Fitting a nanobody to an acidic helix of PhoP

How does a binder cover a greasy patch bordered by negative charge? That is the problem posed by this site on PhoP, a two-component response regulator from Bacteroidota. One helix and its neighbours set methionines and phenylalanines beside aspartates and glutamates, whose carboxylates are costly to take out of water without a polar partner.

The target sequence: MNDNKTILICDDDEGILDMLEMVFEDSPYTVIAEQNSLNVKGIVEKQSPDLVVLDLWMPVLSGDQVLKMIRKNPKTETLPVIIISASREGKKIATNAGATAYISKPFDFEELMTMVNHLMS

The starting nanobody: QVQLVESGGGLVQPGGSLRLSCAASGFTVEDSLMTWVRQAPGKGPEWIAVIYLEYTLLRTDSTKGRFTISRDNAKNTLYLQMTSLKPEDTALYYCAKLKGRSREIEYRGPGTQVTVSS

Co-folded model of the target and the binder:
């Protein structure tokens, strides 16, 4: 049986998703990379990832809007969620939406991996 | 039209340093997923490093701490700084632009030979 934990990553930047998939290739985690924020709720419900990484500013649904939807569902209200954003106002928005953690862009991939390992432990 | 031209290779003794350059034209390297790849005789290609926007990733454990990827946006040029070179670093080094999420090479240069020998 594969007991690897799953990370869902959502960012509308295709290059960032490619870089993040490469970062996690050598990790024990399974990665689901999603470009479209509209799909995140469905993936969370059907595939039950153990952690979600969300870019804050995405078209249609922003990361804080997606996070609020996750927090409103009792099955997923405690799911660890990391918000990534370039703006200082983004930290306040993420915290108010119920983010587990916040990372500023640009970020060090080692910093991200350390945070993921902590939250997955 | 797209062109990638590498330079800076050559013969170097073990422990030495080289800086490879990849001059690009026909597209902007800053917002492209760019990589350095090496291929030794009789071996498959080995992906060394990737750069995109403000992010860099070193792919090969054996080169971590010794190789650094960087970019000069004003010159539209990609670099690979290599230090503490070893004979096993001997290879043809080329830069490439990757095709979106497929990681397929869209464009590559002819490469520059690096030979590490006493």
């Amino acid at each position: 049986m594969n007991d690897n934990k799953t990370i869902l990553i959502c960012d509308d930047d295709e290059g960032i998703l490619d870089m993040l998939e490469m970062v996690f290739e050598d990790s024990p985690y399974t990665v689901i990379a999603e470009q479209n924020s509209l799909n995140v709720k469905g993936i969370v419900e059907k595939q039950s990832p153990d952690l979600v990484v969300l870019d804050l500013w995405m078209p249609v649904l922003s990361g804080d809007q997606v996070l609020k939807m996750i927090r409103k569902n009792p099955k997923t209200e405690t799911l660890p969620v990391i918000i990534i954003s370039a703006s200082r106002e983004g930290k306040k928005i993420a915290t108010n939406a119920g983010a587990t953690a916040y990372i500023s862009k640009p970020f060090d991939f080692e910093e991200l991996m350390t945070m993921v390992n902590h939250l997955m432990s | 039209q797209v062109q990638l031209v590498e330079s800076g290779g050559g013969l170097v003794q073990p422990g030495g340093s080289l800086r490879l350059s990849c001059a690009a034209s026909g597209f902007t390297v800053e917002d492209s997923l760019m990589t350095w790849v090496r291929q030794a005789p009789g071996k498959g290609p080995e992906w060394i490093a990737v750069i995109y926007l403000e992010y860099t990733l070193l792919r090969t454990d054996s080169t971590k701490g010794r190789f650094t990827i960087s970019r000069d946006n004003a010159k539209n040029t990609l670099y690979l700084q290599m230090t503490s070179l070893k004979p096993e670093d001997t290879a043809l080094y080329y830069c490439a632009k990757l095709k979106g999420r497929s990681r397929e090479i869209e464009y590559r240069g002819p490469g520059t030979q690096v030979t590490v020998s006493s």

Every structure and outcome here is a model's prediction, and none comes from an experiment. Residues are numbered sequentially along each chain, not by an antibody scheme. Target residues are labelled as such, and all others belong to the binder. Each candidate is built from and compared with the reference, the best design so far.

Q: K99, in the binding loop CDR3, has no lasting contact with the target. Determine whether predicted binding rises after K to R at position 99.

A: No, it stays about flat, and the reference stands. Arginine finds no steady partner either, which probably explains why exchanging these positive side chains matters little.

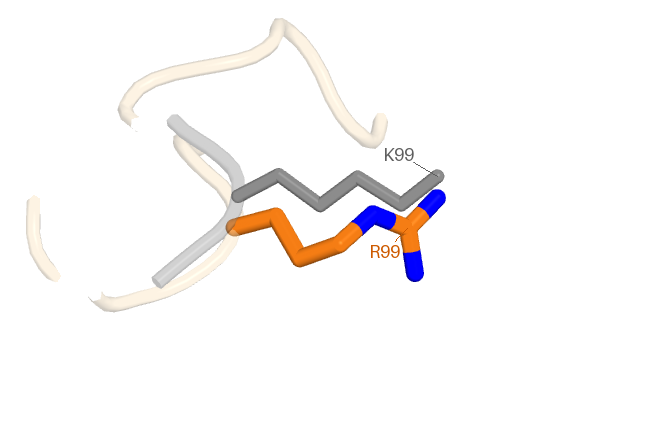
K to R at position 99, with the old side chain gray and the new one orange; target residues, blue in close-ups, are too distant to appear. In every panel, a dashed line is a polar contact in that particular model; a bond that most other predictions lack is treated as absent in the text.

Q: L33 in CDR1 rests against target D18 and M19. Y52 in CDR2 hydrogen-bonds to target D13 and lies against target D13, G15, I16 and M19. G100 in CDR3 grazes target E14 and D18. Would L to K at position 33, Y to K at position 52 and G to H at position 100 together hurt binding?

A: Yes, they are predicted to hurt badly, and are dropped. The candidate cannot be placed reliably on the target. Putting two charges beside a methionine is a plausible cause, but no mutation is isolated.

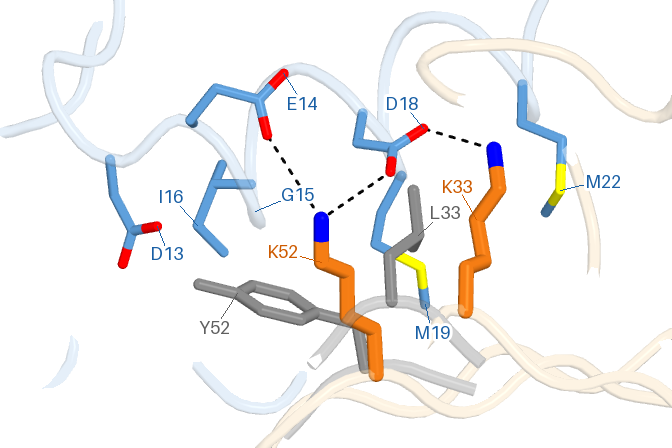
Y to K at position 52 and L to K at position 33, near target D13, I16, D18 and M19.

Q: L33 meets target D18 and M19. In CDR2, T56 brushes target M19 and F109, while R59 hydrogen-bonds to the backbone of target M22 and forms a salt bridge with target E25. With L to F at position 33, T to N at position 56 and R to K at position 59, is the candidate tighter or looser than the reference?

A: Looser, by prediction, so it is set aside. F33 additionally reaches target G15 and M22, N56 remains marginal, and K59 keeps both polar links. These contacts do not explain the decline.

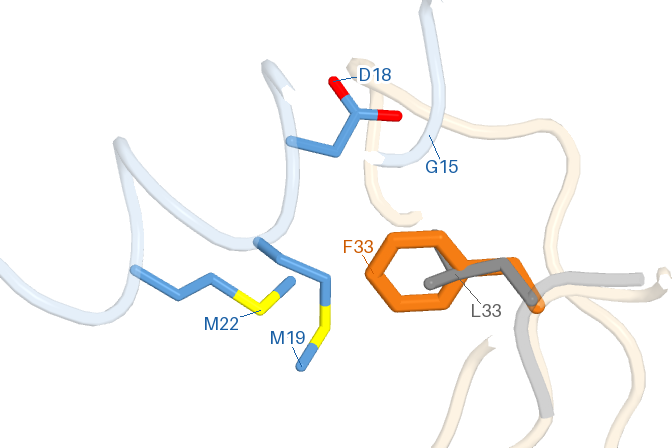
L to F at position 33, with target G15, D18, M19 and M22.

Q: L53 in CDR2 only just reaches target D13. Determine whether predicted binding rises after L to E at position 53.

A: No, it falls, and the reference is unchanged. The new carboxylate sits near that of target D13. Repulsion may contribute in this setting, although one comparison makes no general rule for the position.

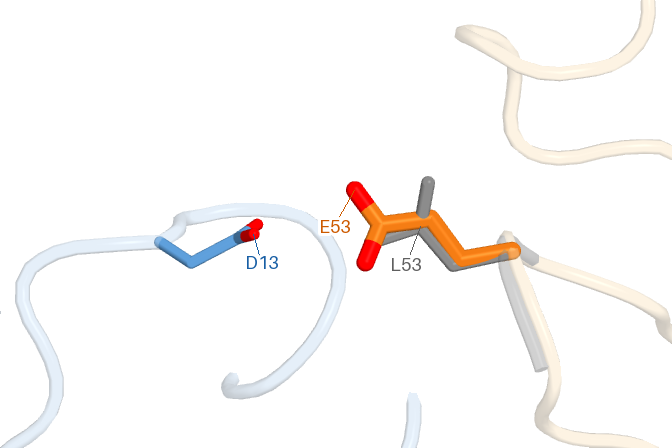
L to E at position 53, beside target D13.

Q: L33 covers target D18 and M19, Y52 covers target D13, G15, I16 and M19, and L98 in CDR3 skims target M22. Would L to I at position 33, Y to N at position 52 and L to D at position 98 hurt binding?

A: Yes, a large loss is expected, and none is kept. No dependable binding arrangement emerges. Removing the tyrosine ring is one suspect, but either other mutation could share the blame.

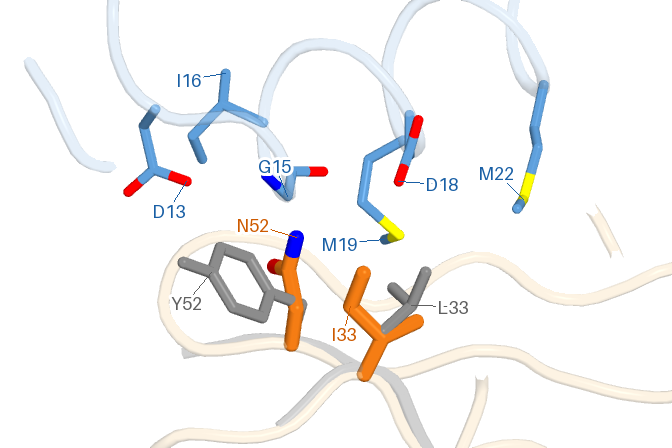
Y to N at position 52 and L to I at position 33, overlaid on the reference's pose near target D13, I16, D18 and M19.

Q: L53 grazes target D13, while L58 in CDR2 and S102 in CDR3 have no steady target partners. Do L to E at position 53, L to P at position 58 and S to T at position 102 give a tighter or a looser binder?

A: Much tighter in the prediction, and this candidate becomes the reference. E53 lies near the like charge of target D13, and neither P58 nor T102 engages the target. Elsewhere, R59 moves its salt bridge from target E25 to target D26, R101 gains contact with target L17, and R103 with target D18. Since E53 alone is unfavorable, P58, T102 or both probably help, perhaps by adjusting loop shape around the neighbouring arginines.

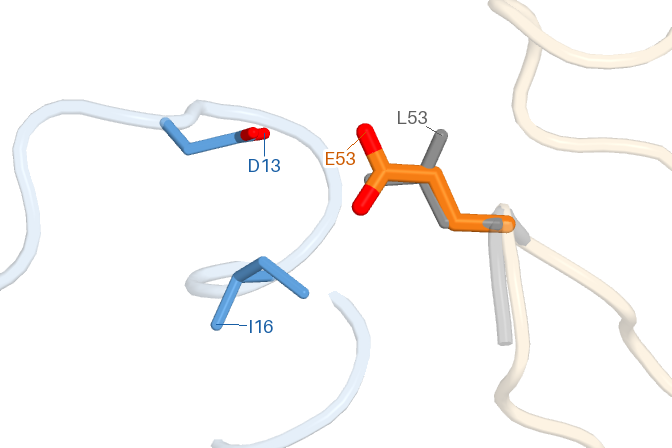
L to E at position 53, with target D13 and I16.

Q: Y52 lies across target D13, G15, I16 and M19, hydrogen-bonding to the aspartate. Determine whether predicted binding rises after Y to F at position 52.

A: No, it falls, so tyrosine stays. Phenylalanine touches the same residues but loses the hydrogen bond. Because the two side chains differ only by a hydroxyl, that bond probably matters.

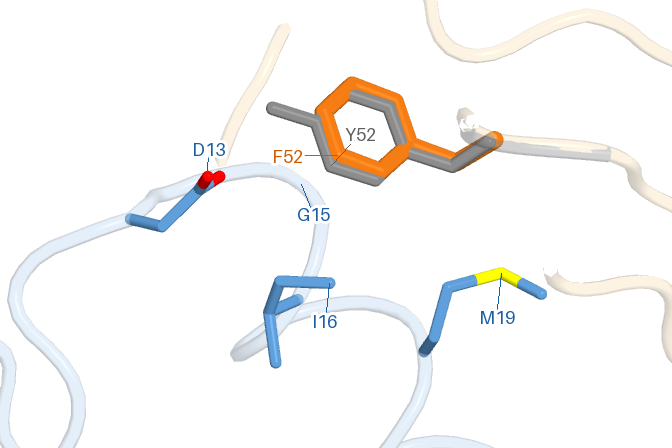
Y to F at position 52, among target D13, G15, I16 and M19.

Q: E54 in CDR2 leans on target P106, in a loop. Would E to G at position 54 hurt how the binder sticks?

A: No, the model suggests no real effect, and the reference keeps E54. Glycine gives up the proline contact, which therefore seems to contribute little.

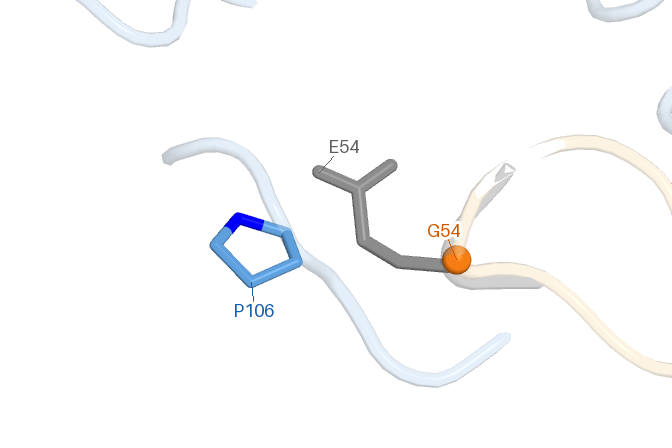
E to G at position 54, beside target P106.

Q: Y52 bonds to target D13 and covers the start of the helix, E53 sits near the same aspartate, and R59 touches target M22 and pairs with target D26. Is a candidate with Y to V at position 52, E to K at position 53 and R to L at position 59 tighter or looser?

A: Far looser, as computed, and it is discarded. Its placement on the target is uncertain. Valine cannot supply the ring or hydroxyl, nor leucine the salt bridge, so several losses may add up.

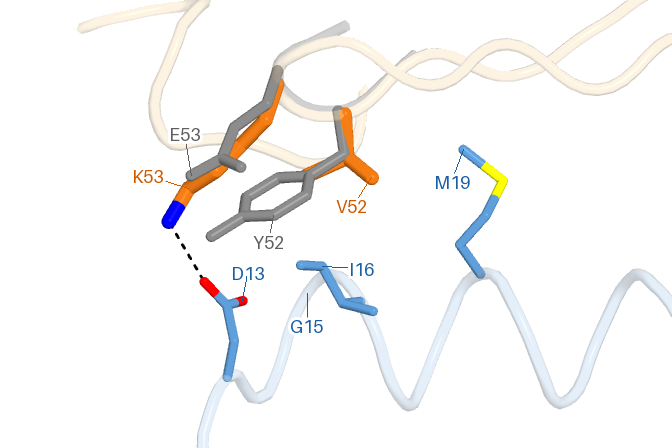
Y to V at position 52 and E to K at position 53, with target D13, G15, I16 and M19.

Q: L57 in CDR2 nestles against target M22, V23 and F109. Determine whether predicted binding rises after L to I at position 57.

A: No, it falls, and leucine is retained. Isoleucine keeps those partners and adds target M19, but V50 loses that methionine, and R59 switches from target D26 back to target E25. Branching nearer the backbone may disturb how neighbouring side chains fit this nonpolar patch.

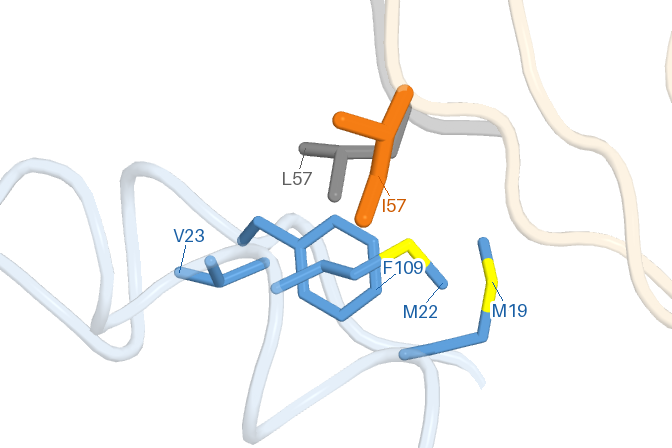
L to I at position 57, against target M19, M22, V23 and F109.

Q: Y52 spans target D13, G15, I16 and M19, and K99 now brushes target D18. R101 in CDR3 lies along target E14 and L17, forms salt bridges with target D18 and E21, and has a backbone hydrogen bond to target D18. Would Y to N at position 52, K to H at position 99 and R to M at position 101 hurt binding?

A: Yes, the predicted damage is severe, and the reference stands. The modelled complex is too uncertain to read contacts from. Losing both the tyrosine and the arginine's charge is a likely cause, though their shares are unknown.

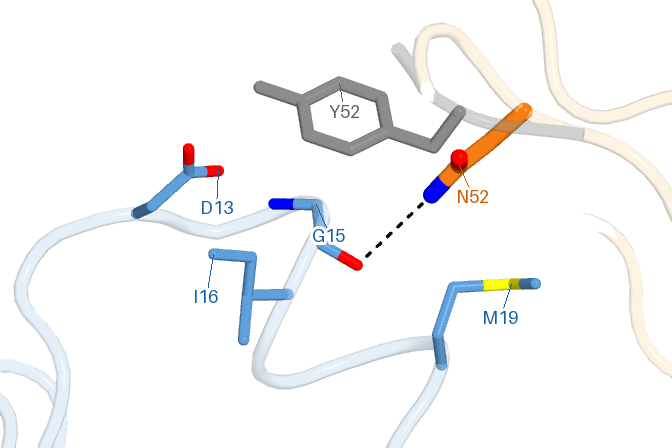
Y to N at position 52, with target D13, G15, I16 and M19.

Q: Y52 offers a neutral hydrogen bond to target D13 while covering target G15, I16 and M19. Does Y to R at position 52 make a tighter or a looser binder?

A: Much looser, the model predicts, so Y52 remains. Arginine forms a salt bridge with target D13 and touches the other partners, and Y55 gains target M19. The contacts alone do not explain the loss. Possibly a flexible, charged side chain replaces a rigid ring poorly over nonpolar surface.

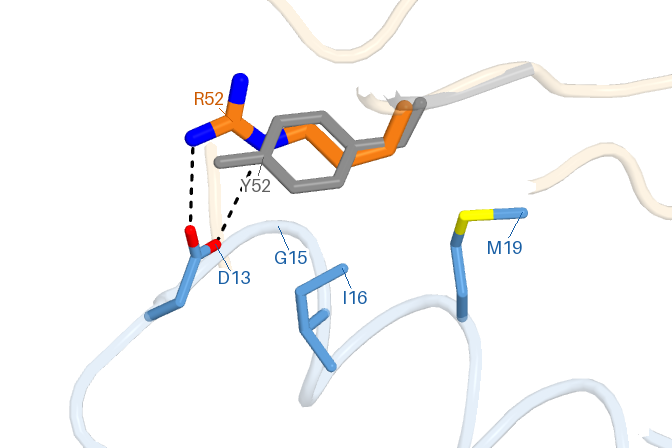
Y to R at position 52, facing target D13, G15, I16 and M19.

Q: G100 makes only glancing contact with target E14 and D18. Determine whether predicted binding rises after G to F at position 100.

A: Yes, it rises, and F100 joins the reference. The ring settles against target E14 and G15, probably covering surface that glycine leaves open. R59 also gains a salt bridge with target E25 and a hydrogen bond to the backbone of target M22, while R103 bonds to the backbone of target D18, so some benefit may be indirect.

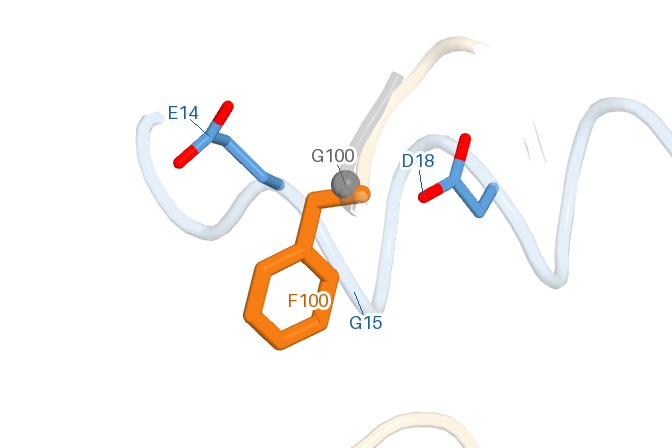
G to F at position 100, with target E14, G15 and D18.

Q: Y55 in CDR2 contacts target I16, P106, F107 and F109, and T56 skims target M19 and F109. R101 touches target E14 and L17 and pairs with target D18 and E21. Would Y to F at position 55, T to S at position 56 and R to H at position 101 hurt binding?

A: Yes, they are predicted to hurt, and are not carried forward. F55 loses target P106, and S56 stays peripheral. H101 keeps only the backbone hydrogen bond to target D18, while R103 loses its hydrogen bond to that residue. The missing salt bridges are a reasonable explanation, but are not tested separately.

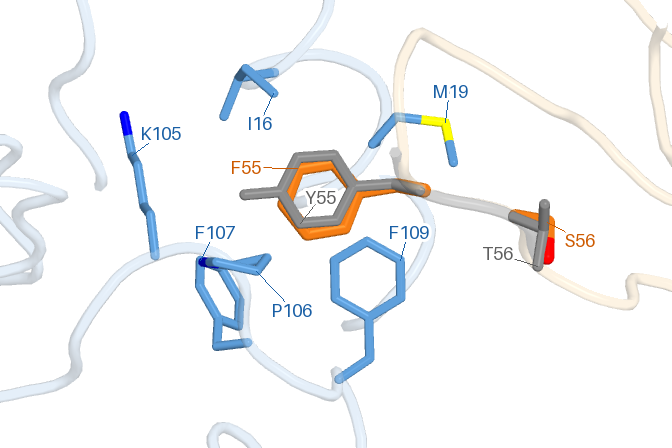
Y to F at position 55 and T to S at position 56, near target I16, M19, P106, F107 and F109.

Q: E53 holds its negative charge near target D13. Relative to the reference, is the candidate with E to K at position 53 tighter or looser?

A: Neither; predicted affinity roughly matches the reference, which keeps E53. Lysine does form a salt bridge with target D13. Water may screen charges at this spot, leaving little net gain.

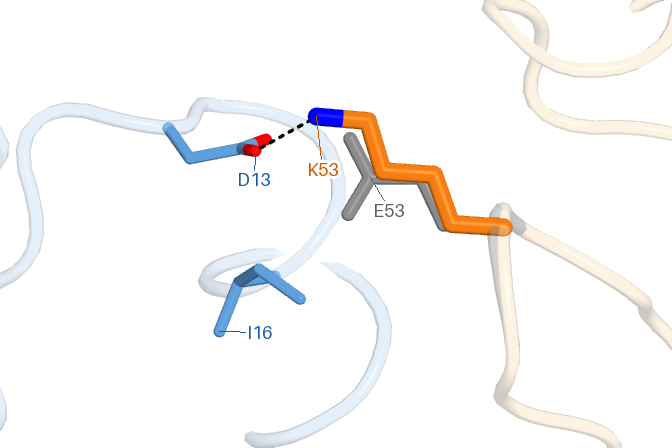
E to K at position 53, with target D13 and I16.

Q: T56 lightly touches target M19 and F109. Determine whether predicted binding rises after T to I at position 56.

A: No, it stays about level, and threonine is kept. Isoleucine remains at the fringe of the same residues, so its greasier side chain probably buries little. R59 loses its packing against target M22 and R103 its hydrogen bond to target D18, without evident cost.

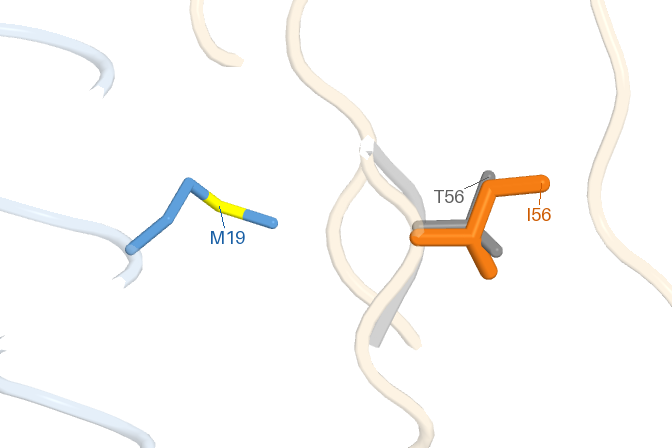
T to I at position 56, beside target M19.

Q: E53 still neighbours the like-charged target D13. Would E to G at position 53 hurt binding?

A: No, little effect is expected, and the reference is unchanged. Glycine makes no lasting contact. With glutamate, lysine and glycine faring alike, this side chain appears unimportant in the present background.

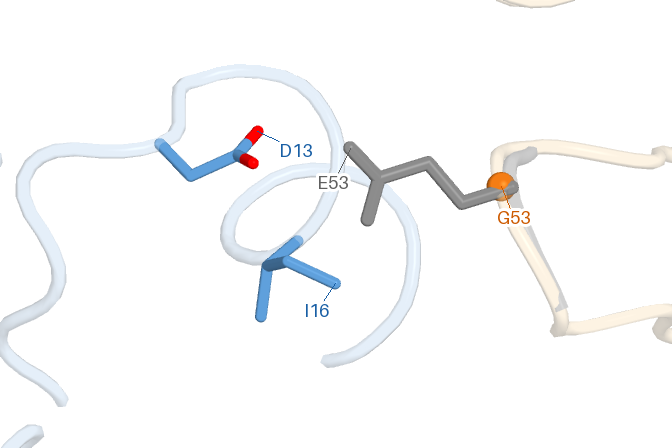
E to G at position 53, near target D13 and I16.

The best design overall carries L to E at position 53, L to P at position 58, G to F at position 100 and S to T at position 102. It is predicted to bind far better than the start, with a confidently modelled interface.

Its sequence: QVQLVESGGGLVQPGGSLRLSCAASGFTVEDSLMTWVRQAPGKGPEWIAVIYEEYTLPRTDSTKGRFTISRDNAKNTLYLQMTSLKPEDTALYYCAKLKFRTREIEYRGPGTQVTVSS

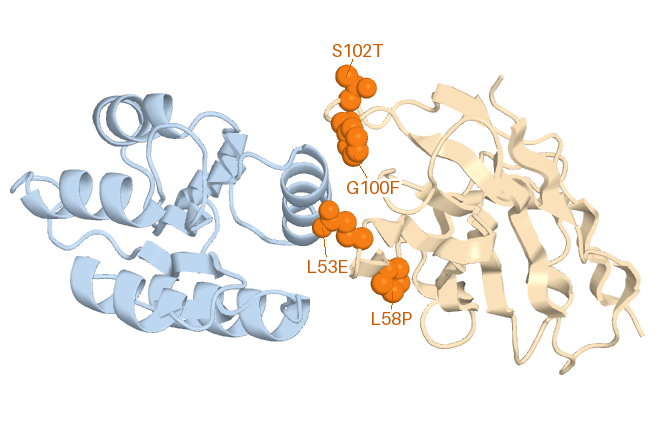
The whole final complex, with the target pale blue, the binder pale orange and side chains that differ from the start as orange spheres.

The predictions favor a closely fitted nonpolar centre with polar partners for the surrounding acids. Position 52 favors tyrosine, with its ring over target G15, I16 and M19 and its hydroxyl on target D13. Position 57 favors leucine over isoleucine against target M22, V23 and F109. V50 covers the target's methionines, L33 meets target D18, and Y55 reaches the loop at target P106 and F107. Phenylalanine at position 100 extends the cover to target E14 and G15.

Along the acidic side, the favored design has arginines at positions 59, 101 and 103, which between them pair with target D18, E21 and E25. P58 and T102 are best kept together, since their apparently indirect effects are not separated. Positions 53, 54, 56 and 99 offer no gain from the single mutations tried. The predictions argue against replacing Y52, changing the branching at position 57 or adopting combinations that remove R101, and against assuming that an extra contact or salt bridge means tighter binding.